Researcher: The target is ketosteroid isomerase from Sphingomonadaceae: MKSARELSLASLDAVKSRQRELWLSLFADDAIVEDPVGQSPFDPAGKGHRGHEAIGRFYDMVVAQNTTFEYRIREWYACGNEVASAATFVISNAHATNQQVDLIIIHKANDEGKLTSLRAFWTFPSAD

The starting antibody Fv has a heavy chain (HC) and a light chain (LC), each numbered sequentially: VH: EVQLVQSGAEVKKPGASVKVSCKASGYTFTSVAIHWVRQAPGQGLEWIGYIKPKNGETTYRRKFQGRVTMTADTSTSTVYMELSSLRSEDTAVYYCARREADLYTYAFHYWGQGTLVTVSS VL: DVQVTQSPSSLSASVGDRVTITCRSSQSSSFPYSYFFNSWYLHKPGKAPQLLIYEGSRRASGVPDRFSGSGSGTDFTLTISSLQPEDFATYYCQQGHDNQRTFGQGTKVEIK

The predicted pose of the binder on its target:
Amino acid sequence: MKSARELSLASLDAVKSRQRELWLSLFADDAIVEDPVGQSPFDPAGKGHRGHEAIGRFYDMVVAQNTTFEYRIREWYACGNEVASAATFVISNAHATNQQVDLIIIHKANDEGKLTSLRAFWTFPSAD
Amino acid sequence: EVQLVQSGAEVKKPGASVKVSCKASGYTFTSVAIHWVRQAPGQGLEWIGYIKPKNGETTYRRKFQGRVTMTADTSTSTVYMELSSLRSEDTAVYYCARREADLYTYAFHYWGQGTLVTVSS
Amino acid sequence: DVQVTQSPSSLSASVGDRVTITCRSSQSSSFPYSYFFNSWYLHKPGKAPQLLIYEGSRRASGVPDRFSGSGSGTDFTLTISSLQPEDFATYYCQQGHDNQRTFGQGTKVEIK
């Protein structure tokens, strides 16, 4: 069974290689993706993307639009079926080239070797 | 039916202060910040700052820091902007504006009608 | 401070012309989605500004589909595909950053 740490890296590698079906296959049927956590242009209600259909729509809106995606894990700690990682993403898309996002990511796994939760802690600036 | 209705035109002398009001209706007053934007004659739009009516939190553009004060009165659903130490270049139309409360956006969907402030000797 | 510069400052055009206005932010952003912070307004004398485009490319309610917005990095574009008589006005770019907003200096679109 893959650990939360192994699933975390598999998820990031699938995003880097833009393998939609591989990425979705890492998630349990009722998994939730929050990226970023909270209300944002990617998640106007701030309630997360639950289930493969919603997670797939998030992939298509955000991940599929990348021309490049690189990641670097600066530090990580695993506890039980969870891992917290301090990471840097370097993203290019039609609107930006090699732009960095520093974040914390928490991945949770189940006993069947699937992700049940992905929470990425970064934010769009306040739009007060 | 969101409405922002501003106070009437003002004429002031250099060195005085002006206080412009913006009365909100048609939505929950405390749900979103009210911003102020001005346009001097022959110039572009200039953002001044905002107030969050829920807790009175303010943010001002550095240029106005120390001369502008914004307040909110939740009992009347009214925001005030006071600009002190007026100079002739403060002559402008002053607008209050807000974003759509249910959207993450920097854009202003709703605007008051504007208040002309004239600063002259 | 962030500066927002529009180009051109003014232009003359005829009804039916395609008009393109560009906007450049001085902020070098390390944020890949900064185009969500861009918006465009139409402004006529004696009236409040009218929102046209927000989140870089989304039209505001009631705005005709001849208006479109796009962006790349710190450069953004408003396009009017076929200019109409009511479109002669001054256009402003707005860029959000942190908890602030900065307007461009404006582009005046005049009838030829």

Modeller: All structures and binding changes here are computed predictions, not experimental observations.

Researcher: How would D to E at HC position 102, with S to N at LC position 30, change engagement with the target?

Modeller: It is predicted to strengthen engagement, and both mutations carry forward. The longer HC acid brushes target P44 instead of Q39, while LC position 30 still only grazes target Q99 and Q100. Such faint contacts don't explain the gain.

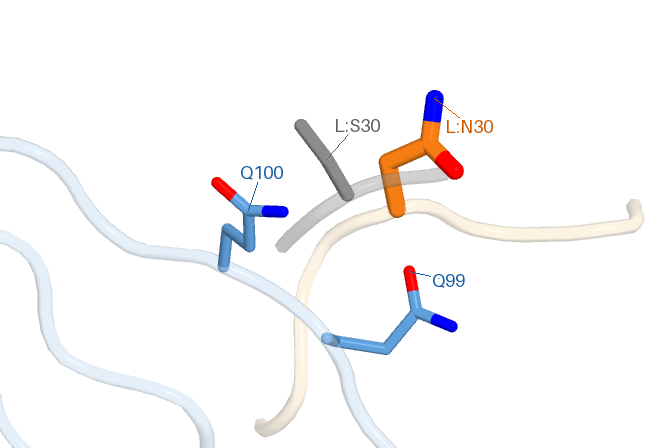
S to N at LC position 30, with the old side chain gray, the new one orange, and target Q99 and Q100 blue. The close-ups each come from a single predicted structure, whose polar contacts are dashed; only those that persist from model to model count as bonds in the text.

Researcher: Characterise the binding outcome of R to W at HC position 99 with N to L at LC position 30.

Modeller: Predicted binding is greatly impaired. HC R99 hydrogen-bonds to the backbone of target A127, and LC N30 lies near target Q99 and Q100. This candidate cannot be placed reliably, so its new contacts are unknown.

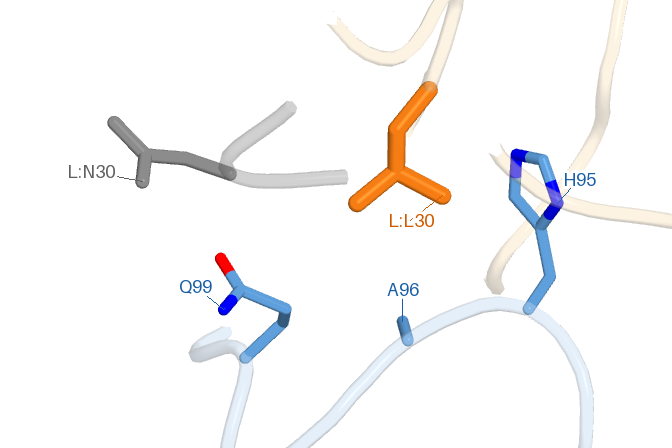
N to L at LC position 30, overlaid on the earlier pose near target H95, A96 and Q99.

Researcher: Is F to L at LC position 37 expected to enhance or reduce affinity?

Modeller: It is expected to enhance it greatly, giving the best design so far. Phenylalanine rests against target F124 and P125; leucine keeps only P125. Meanwhile HC Y106 shifts its packing from target S126 to P125, and LC N99 gains a backbone hydrogen bond with target S126. The smaller residue may let the target's C-terminal tail settle differently in this setting.

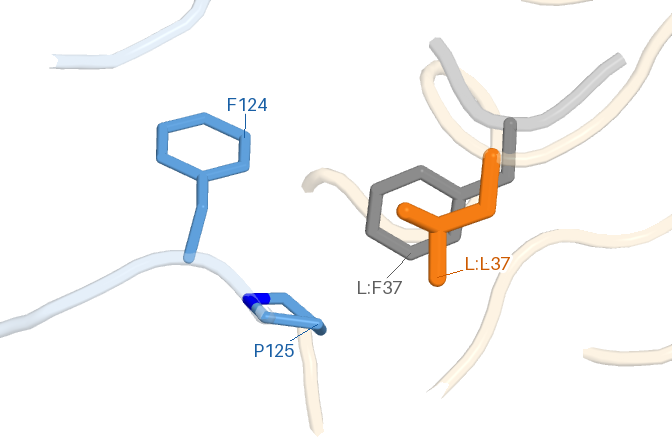
F to L at LC position 37, beside target F124 and P125.

Researcher: What happens to engagement with Y to I at LC position 33 and F to S at LC position 36?

Modeller: Modelled engagement weakens sharply. Isoleucine keeps target F42, I91 and W122 but loses the tyrosine's reach to V62 and F124. Serine gives up the phenylalanine's packing against target P41, F42 and F124. Together, the smaller side chains probably leave this hydrophobic patch poorly covered.

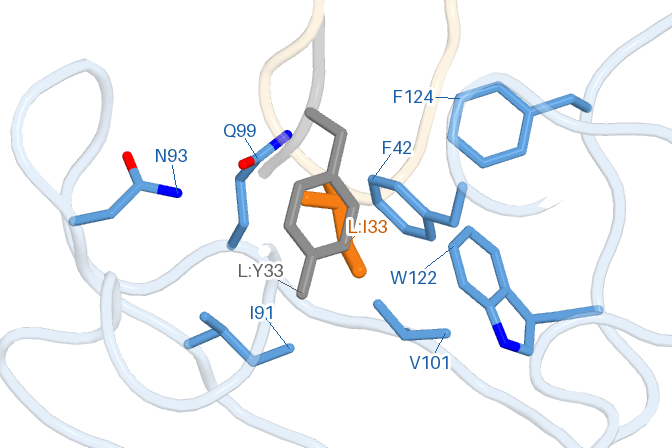
Y to I at LC position 33, among target F42, I91, W122 and F124.

Researcher: Describe the binding outcome of L to R at HC position 103.

Modeller: Binding is predicted to be much worse. Leucine skims target P44, whereas arginine finds no lasting partner, and neighbouring HC Y104 trades packing against target Q39 and P44 for F124. A long, charged side chain may unsettle this binder loop.

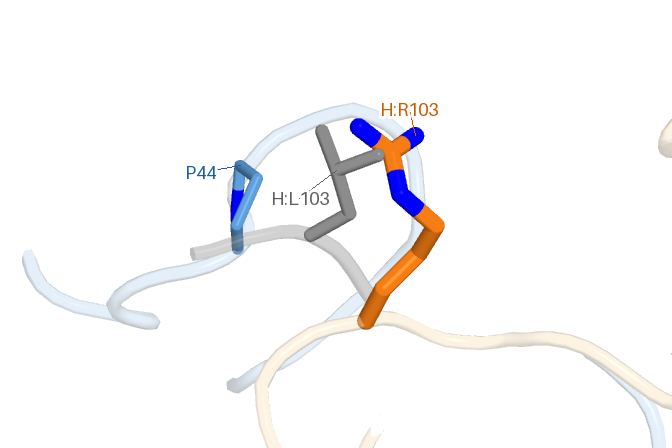
L to R at HC position 103, near target P44.

Researcher: Should Y to R at HC position 106, with Y to F at LC position 33, raise or lower affinity?

Modeller: A large reduction is expected. Arginine loses the tyrosine's packing against target P125, and its hydrogen bond goes to the backbone of target S126 instead of P125. Without its hydroxyl, the LC ring retains target F42, W122 and F124 but loses V62 and I91. Either loss could matter.

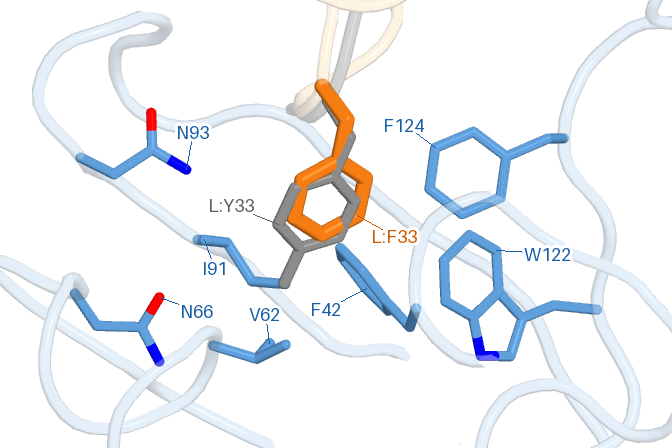
Y to F at LC position 33, with target F42, V62, I91, W122 and F124.

Researcher: How would A to G at HC position 33 and N to G at LC position 99 affect engagement?

Modeller: Predicted engagement is about unchanged, so neither is kept. HC position 33 has no stable contact either way. LC G99 loses the asparagine's additional hydrogen bond to target S126 but preserves the bond between their backbones, which needs no side chain.

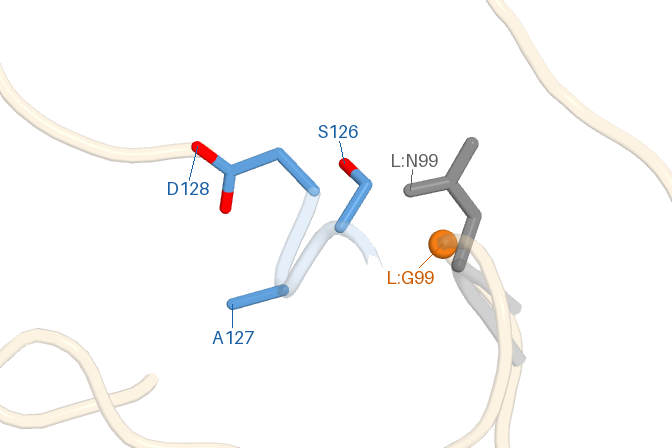
N to G at LC position 99, alongside target S126, A127 and D128.

Researcher: Characterise binding after Y to V at HC position 106.

Modeller: It is severely impaired in the prediction. Tyrosine lies against target P125 and A127 and hydrogen-bonds to the P125 backbone; valine merely grazes target S126. LC N99 also loses its backbone bond to target S126. Valine seems too short to hold the tail, and its side chain cannot hydrogen-bond.

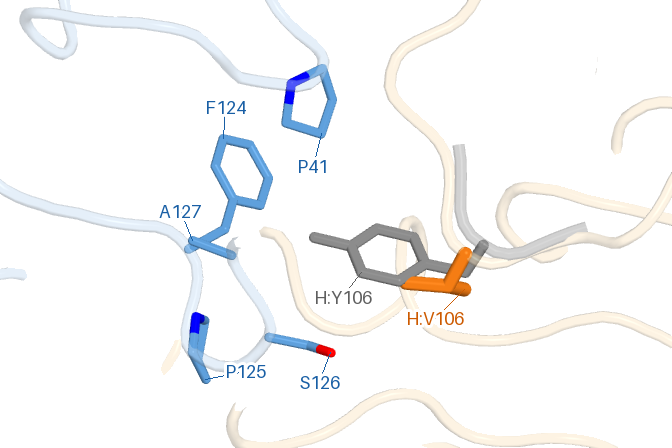
Y to V at HC position 106, facing target P125, S126 and A127.

Researcher: Is A to G at HC position 33, with S to A at LC position 34, likely to enhance or reduce affinity?

Modeller: It is expected to enhance affinity, and both mutations are kept. HC G33 gains a backbone hydrogen bond to target D128, perhaps because removing the methyl group makes room. HC K52 exchanges its salt bridge with that aspartate for a bond to its backbone. LC position 34 makes no lasting contact before or after, but may contribute indirectly.

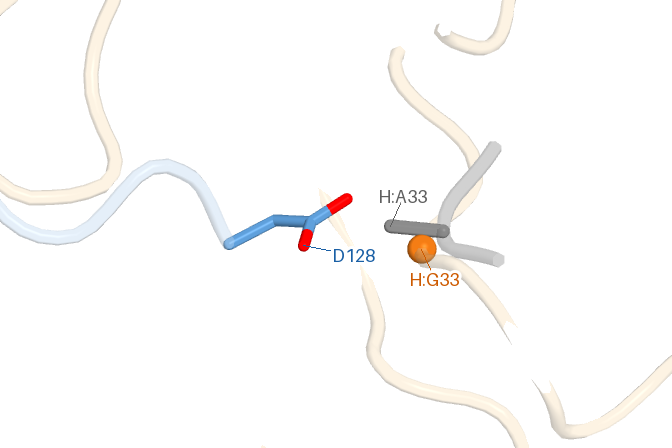
A to G at HC position 33, beside target D128.

Researcher: How does engagement respond to R to K at HC position 99 and D to Y at LC position 98?

Modeller: It is predicted to weaken greatly. Both original residues hold the tail: HC R99 forms a salt bridge with target D128, while LC D98 touches target P125 and hydrogen-bonds to the S126 backbone. No trustworthy arrangement emerges for this candidate, and the pair leaves open whether lysine alone would serve.

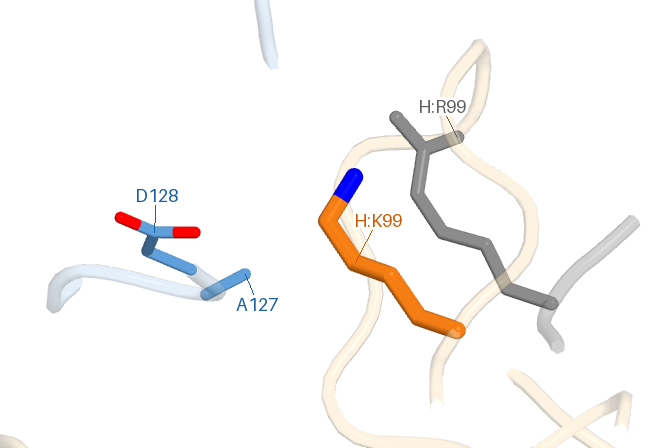
R to K at HC position 99, with target A127 and D128.

Researcher: What is the binding outcome of L to F at LC position 37 with G to L at LC position 56?

Modeller: Predicted binding improves, making this the best design so far. LC L56 reaches target H95, where glycine has no stable contact, and LC N30 gains packing and hydrogen bonds with target Q100. LC position 37 contacts target P125 with either residue. Since leucine is favored there in the earlier single mutation, the gain plausibly comes from position 56, though no candidate isolates it.

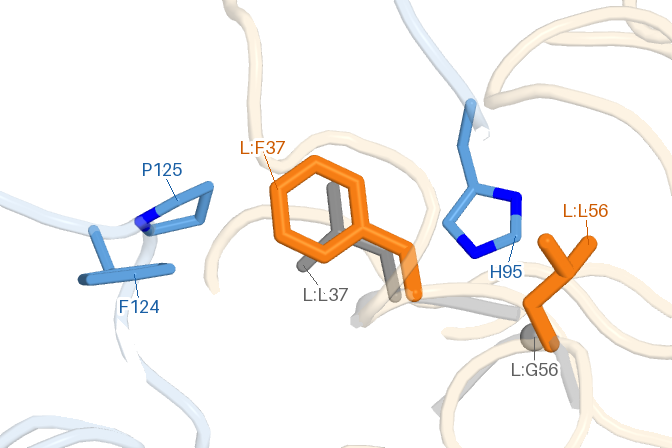
L to F at LC position 37 and G to L at LC position 56, with target H95, F124 and P125.

Researcher: Would L to F at HC position 103, with F to E at LC position 36, be affinity-enhancing or affinity-reducing?

Modeller: It is expected to be strongly reducing. HC F103 sits more fully against target P44 than leucine does, but LC E36 abandons target P41, F42 and F124. The binder shifts, and HC Y106 lets go of target P125. A charged carboxylate probably suits that nonpolar patch poorly.

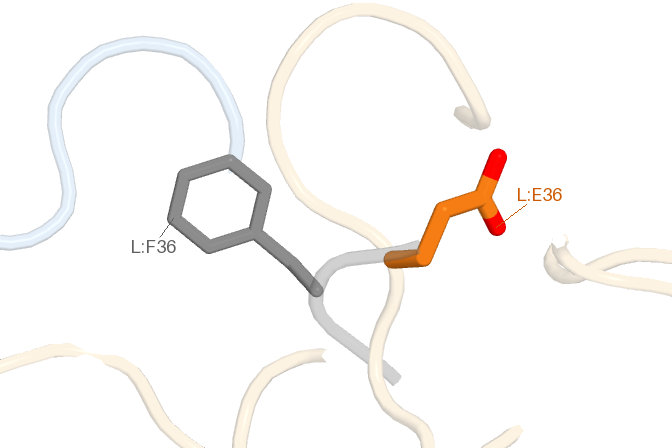
F to E at LC position 36, with the old binder overlaid on the new pose.

Researcher: How would G to N at HC position 33 and Y to H at HC position 106 alter engagement?

Modeller: They weaken modelled engagement. Asparagine hydrogen-bonds to target D128, which glycine now only brushes, but HC R99 loses its salt bridge there. Histidine keeps target A127 and bonds to the S126 backbone while losing P125. Arginine and valine at HC position 106 also lose that proline, suggesting the contact matters.

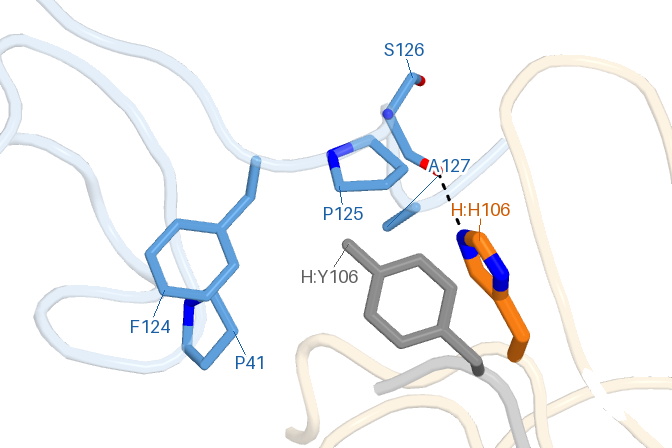
Y to H at HC position 106, near target P125, S126 and A127.

Researcher: Characterise the effect on binding of R to L at LC position 101.

Modeller: Computed binding is far poorer. Arginine hydrogen-bonds to the backbone of target A127; leucine's side chain has no donor and makes no stable contact. HC Y104 also loses its bond to target A127, and LC N30 its bonds to target Q100, so the arginine may support a wider network.

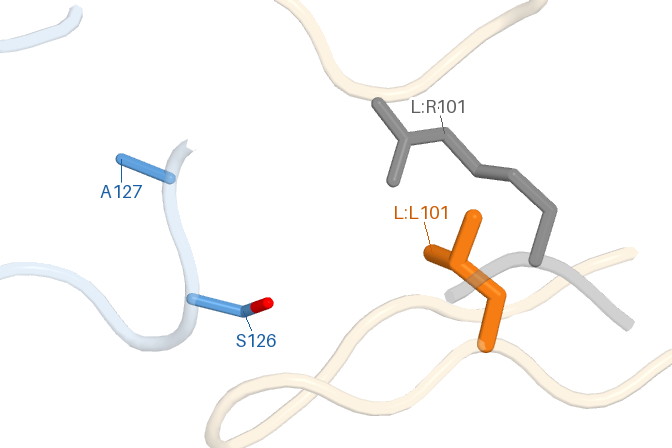
R to L at LC position 101, beside target S126 and A127.

Researcher: Is affinity expected to rise or fall with N to H at LC position 30 and D to E at LC position 98?

Modeller: It is expected to fall steeply. Histidine only skims target Q99 and Q100, losing the asparagine's bonds to the Q100 backbone. Glutamate still touches target P125 but loses the aspartate's bond to the S126 backbone, and LC N99 loses its bonds to that serine too. These polar contacts seem to need precise geometry.

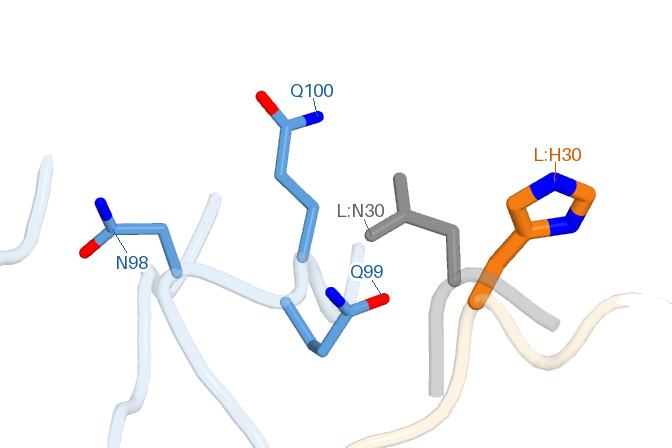
N to H at LC position 30, near target N98, Q99 and Q100.

Researcher: What would L to Y at LC position 56 do to engagement?

Modeller: It is predicted to weaken it. Both side chains lie against target H95, but with tyrosine, LC N30 loses its hold on target Q100. The larger ring may nudge the neighbouring binder loop out of position.

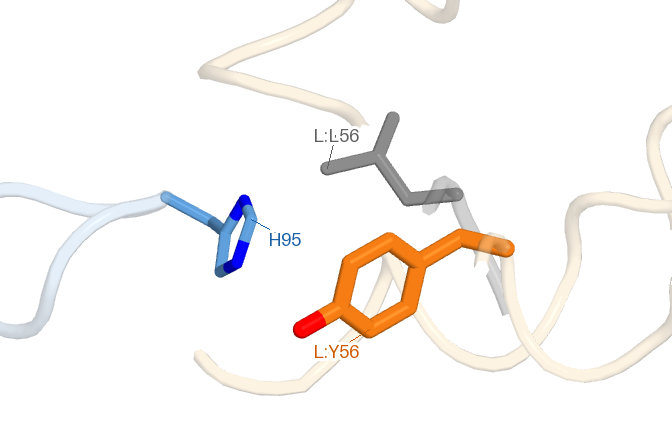
L to Y at LC position 56, beside target H95.

Researcher: Describe binding after L to W at LC position 56 with H to I at LC position 97.

Modeller: Predicted binding is heavily impaired. Tryptophan leaves target H95 and just grazes Q65, while isoleucine loses the histidine's light touch on target P125 and S126. LC N30 again releases target Q100. Excess bulk at LC position 56 would fit this result, though either mutation could contribute.

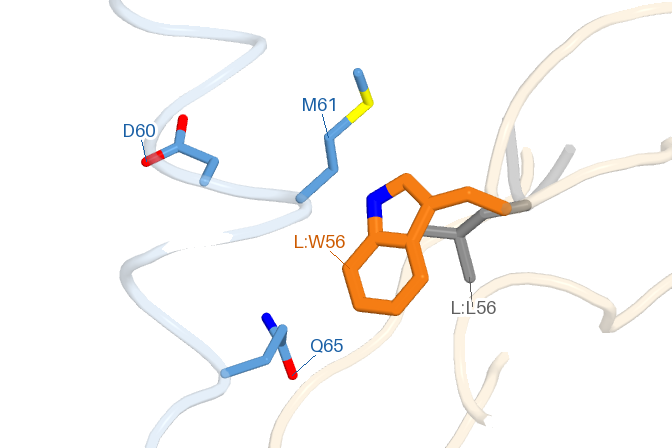
L to W at LC position 56, with the old binder overlaid on the new pose near target D60, M61 and Q65.

Researcher: Which candidate is best overall?

Modeller: The one carrying A to G at position 33 and D to E at position 102 in HC, plus S to N at position 30, S to A at position 34 and G to L at position 56 in LC. LC position 37 is back to phenylalanine. It is predicted to bind far better than the start, with a confidently modelled interface.

Its sequence is: VH: EVQLVQSGAEVKKPGASVKVSCKASGYTFTSVGIHWVRQAPGQGLEWIGYIKPKNGETTYRRKFQGRVTMTADTSTSTVYMELSSLRSEDTAVYYCARREAELYTYAFHYWGQGTLVTVSS VL: DVQVTQSPSSLSASVGDRVTITCRSSQSSNFPYAYFFNSWYLHKPGKAPQLLIYELSRRASGVPDRFSGSGSGTDFTLTISSLQPEDFATYYCQQGHDNQRTFGQGTKVEIK

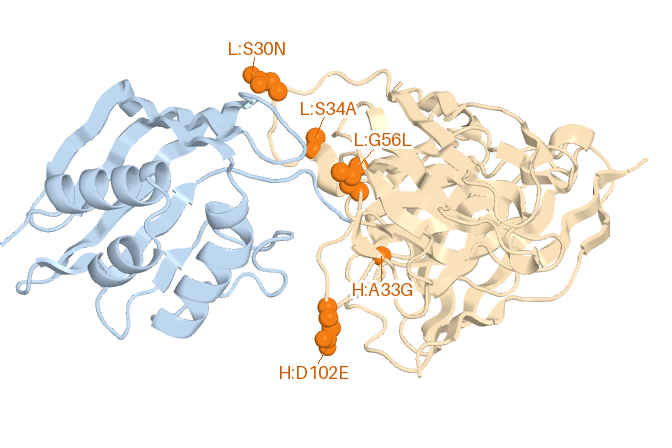
The whole final complex, with the target pale blue, the binder pale orange, and side chains that differ from the start as orange spheres.

Researcher: What does this target want from a binder?

Modeller: The predictions favor aromatic cover for its hydrophobic patch and a precise polar grip on its tail. LC F31, Y33 and F36 together cover target P41, F42, W122 and F124. Along the tail, HC Y106 supplies a ring and a hydrogen bond for target P125, LC D98 and N99 bond to target S126, HC Y104 and LC R101 bond to target A127, and HC R99 pairs its positive charge with target D128. Single mutations support HC Y106 and LC R101 most directly.

At the edges, the predictions favor leucine at LC position 56 against target H95, asparagine at LC position 30 beside target Q100 and, less certainly, glycine at HC position 33. They disfavor small or charged replacements over the hydrophobic patch, arginine at HC position 103, large rings at LC position 56, and mutations that give up hydrogen bonds to the tail's backbone.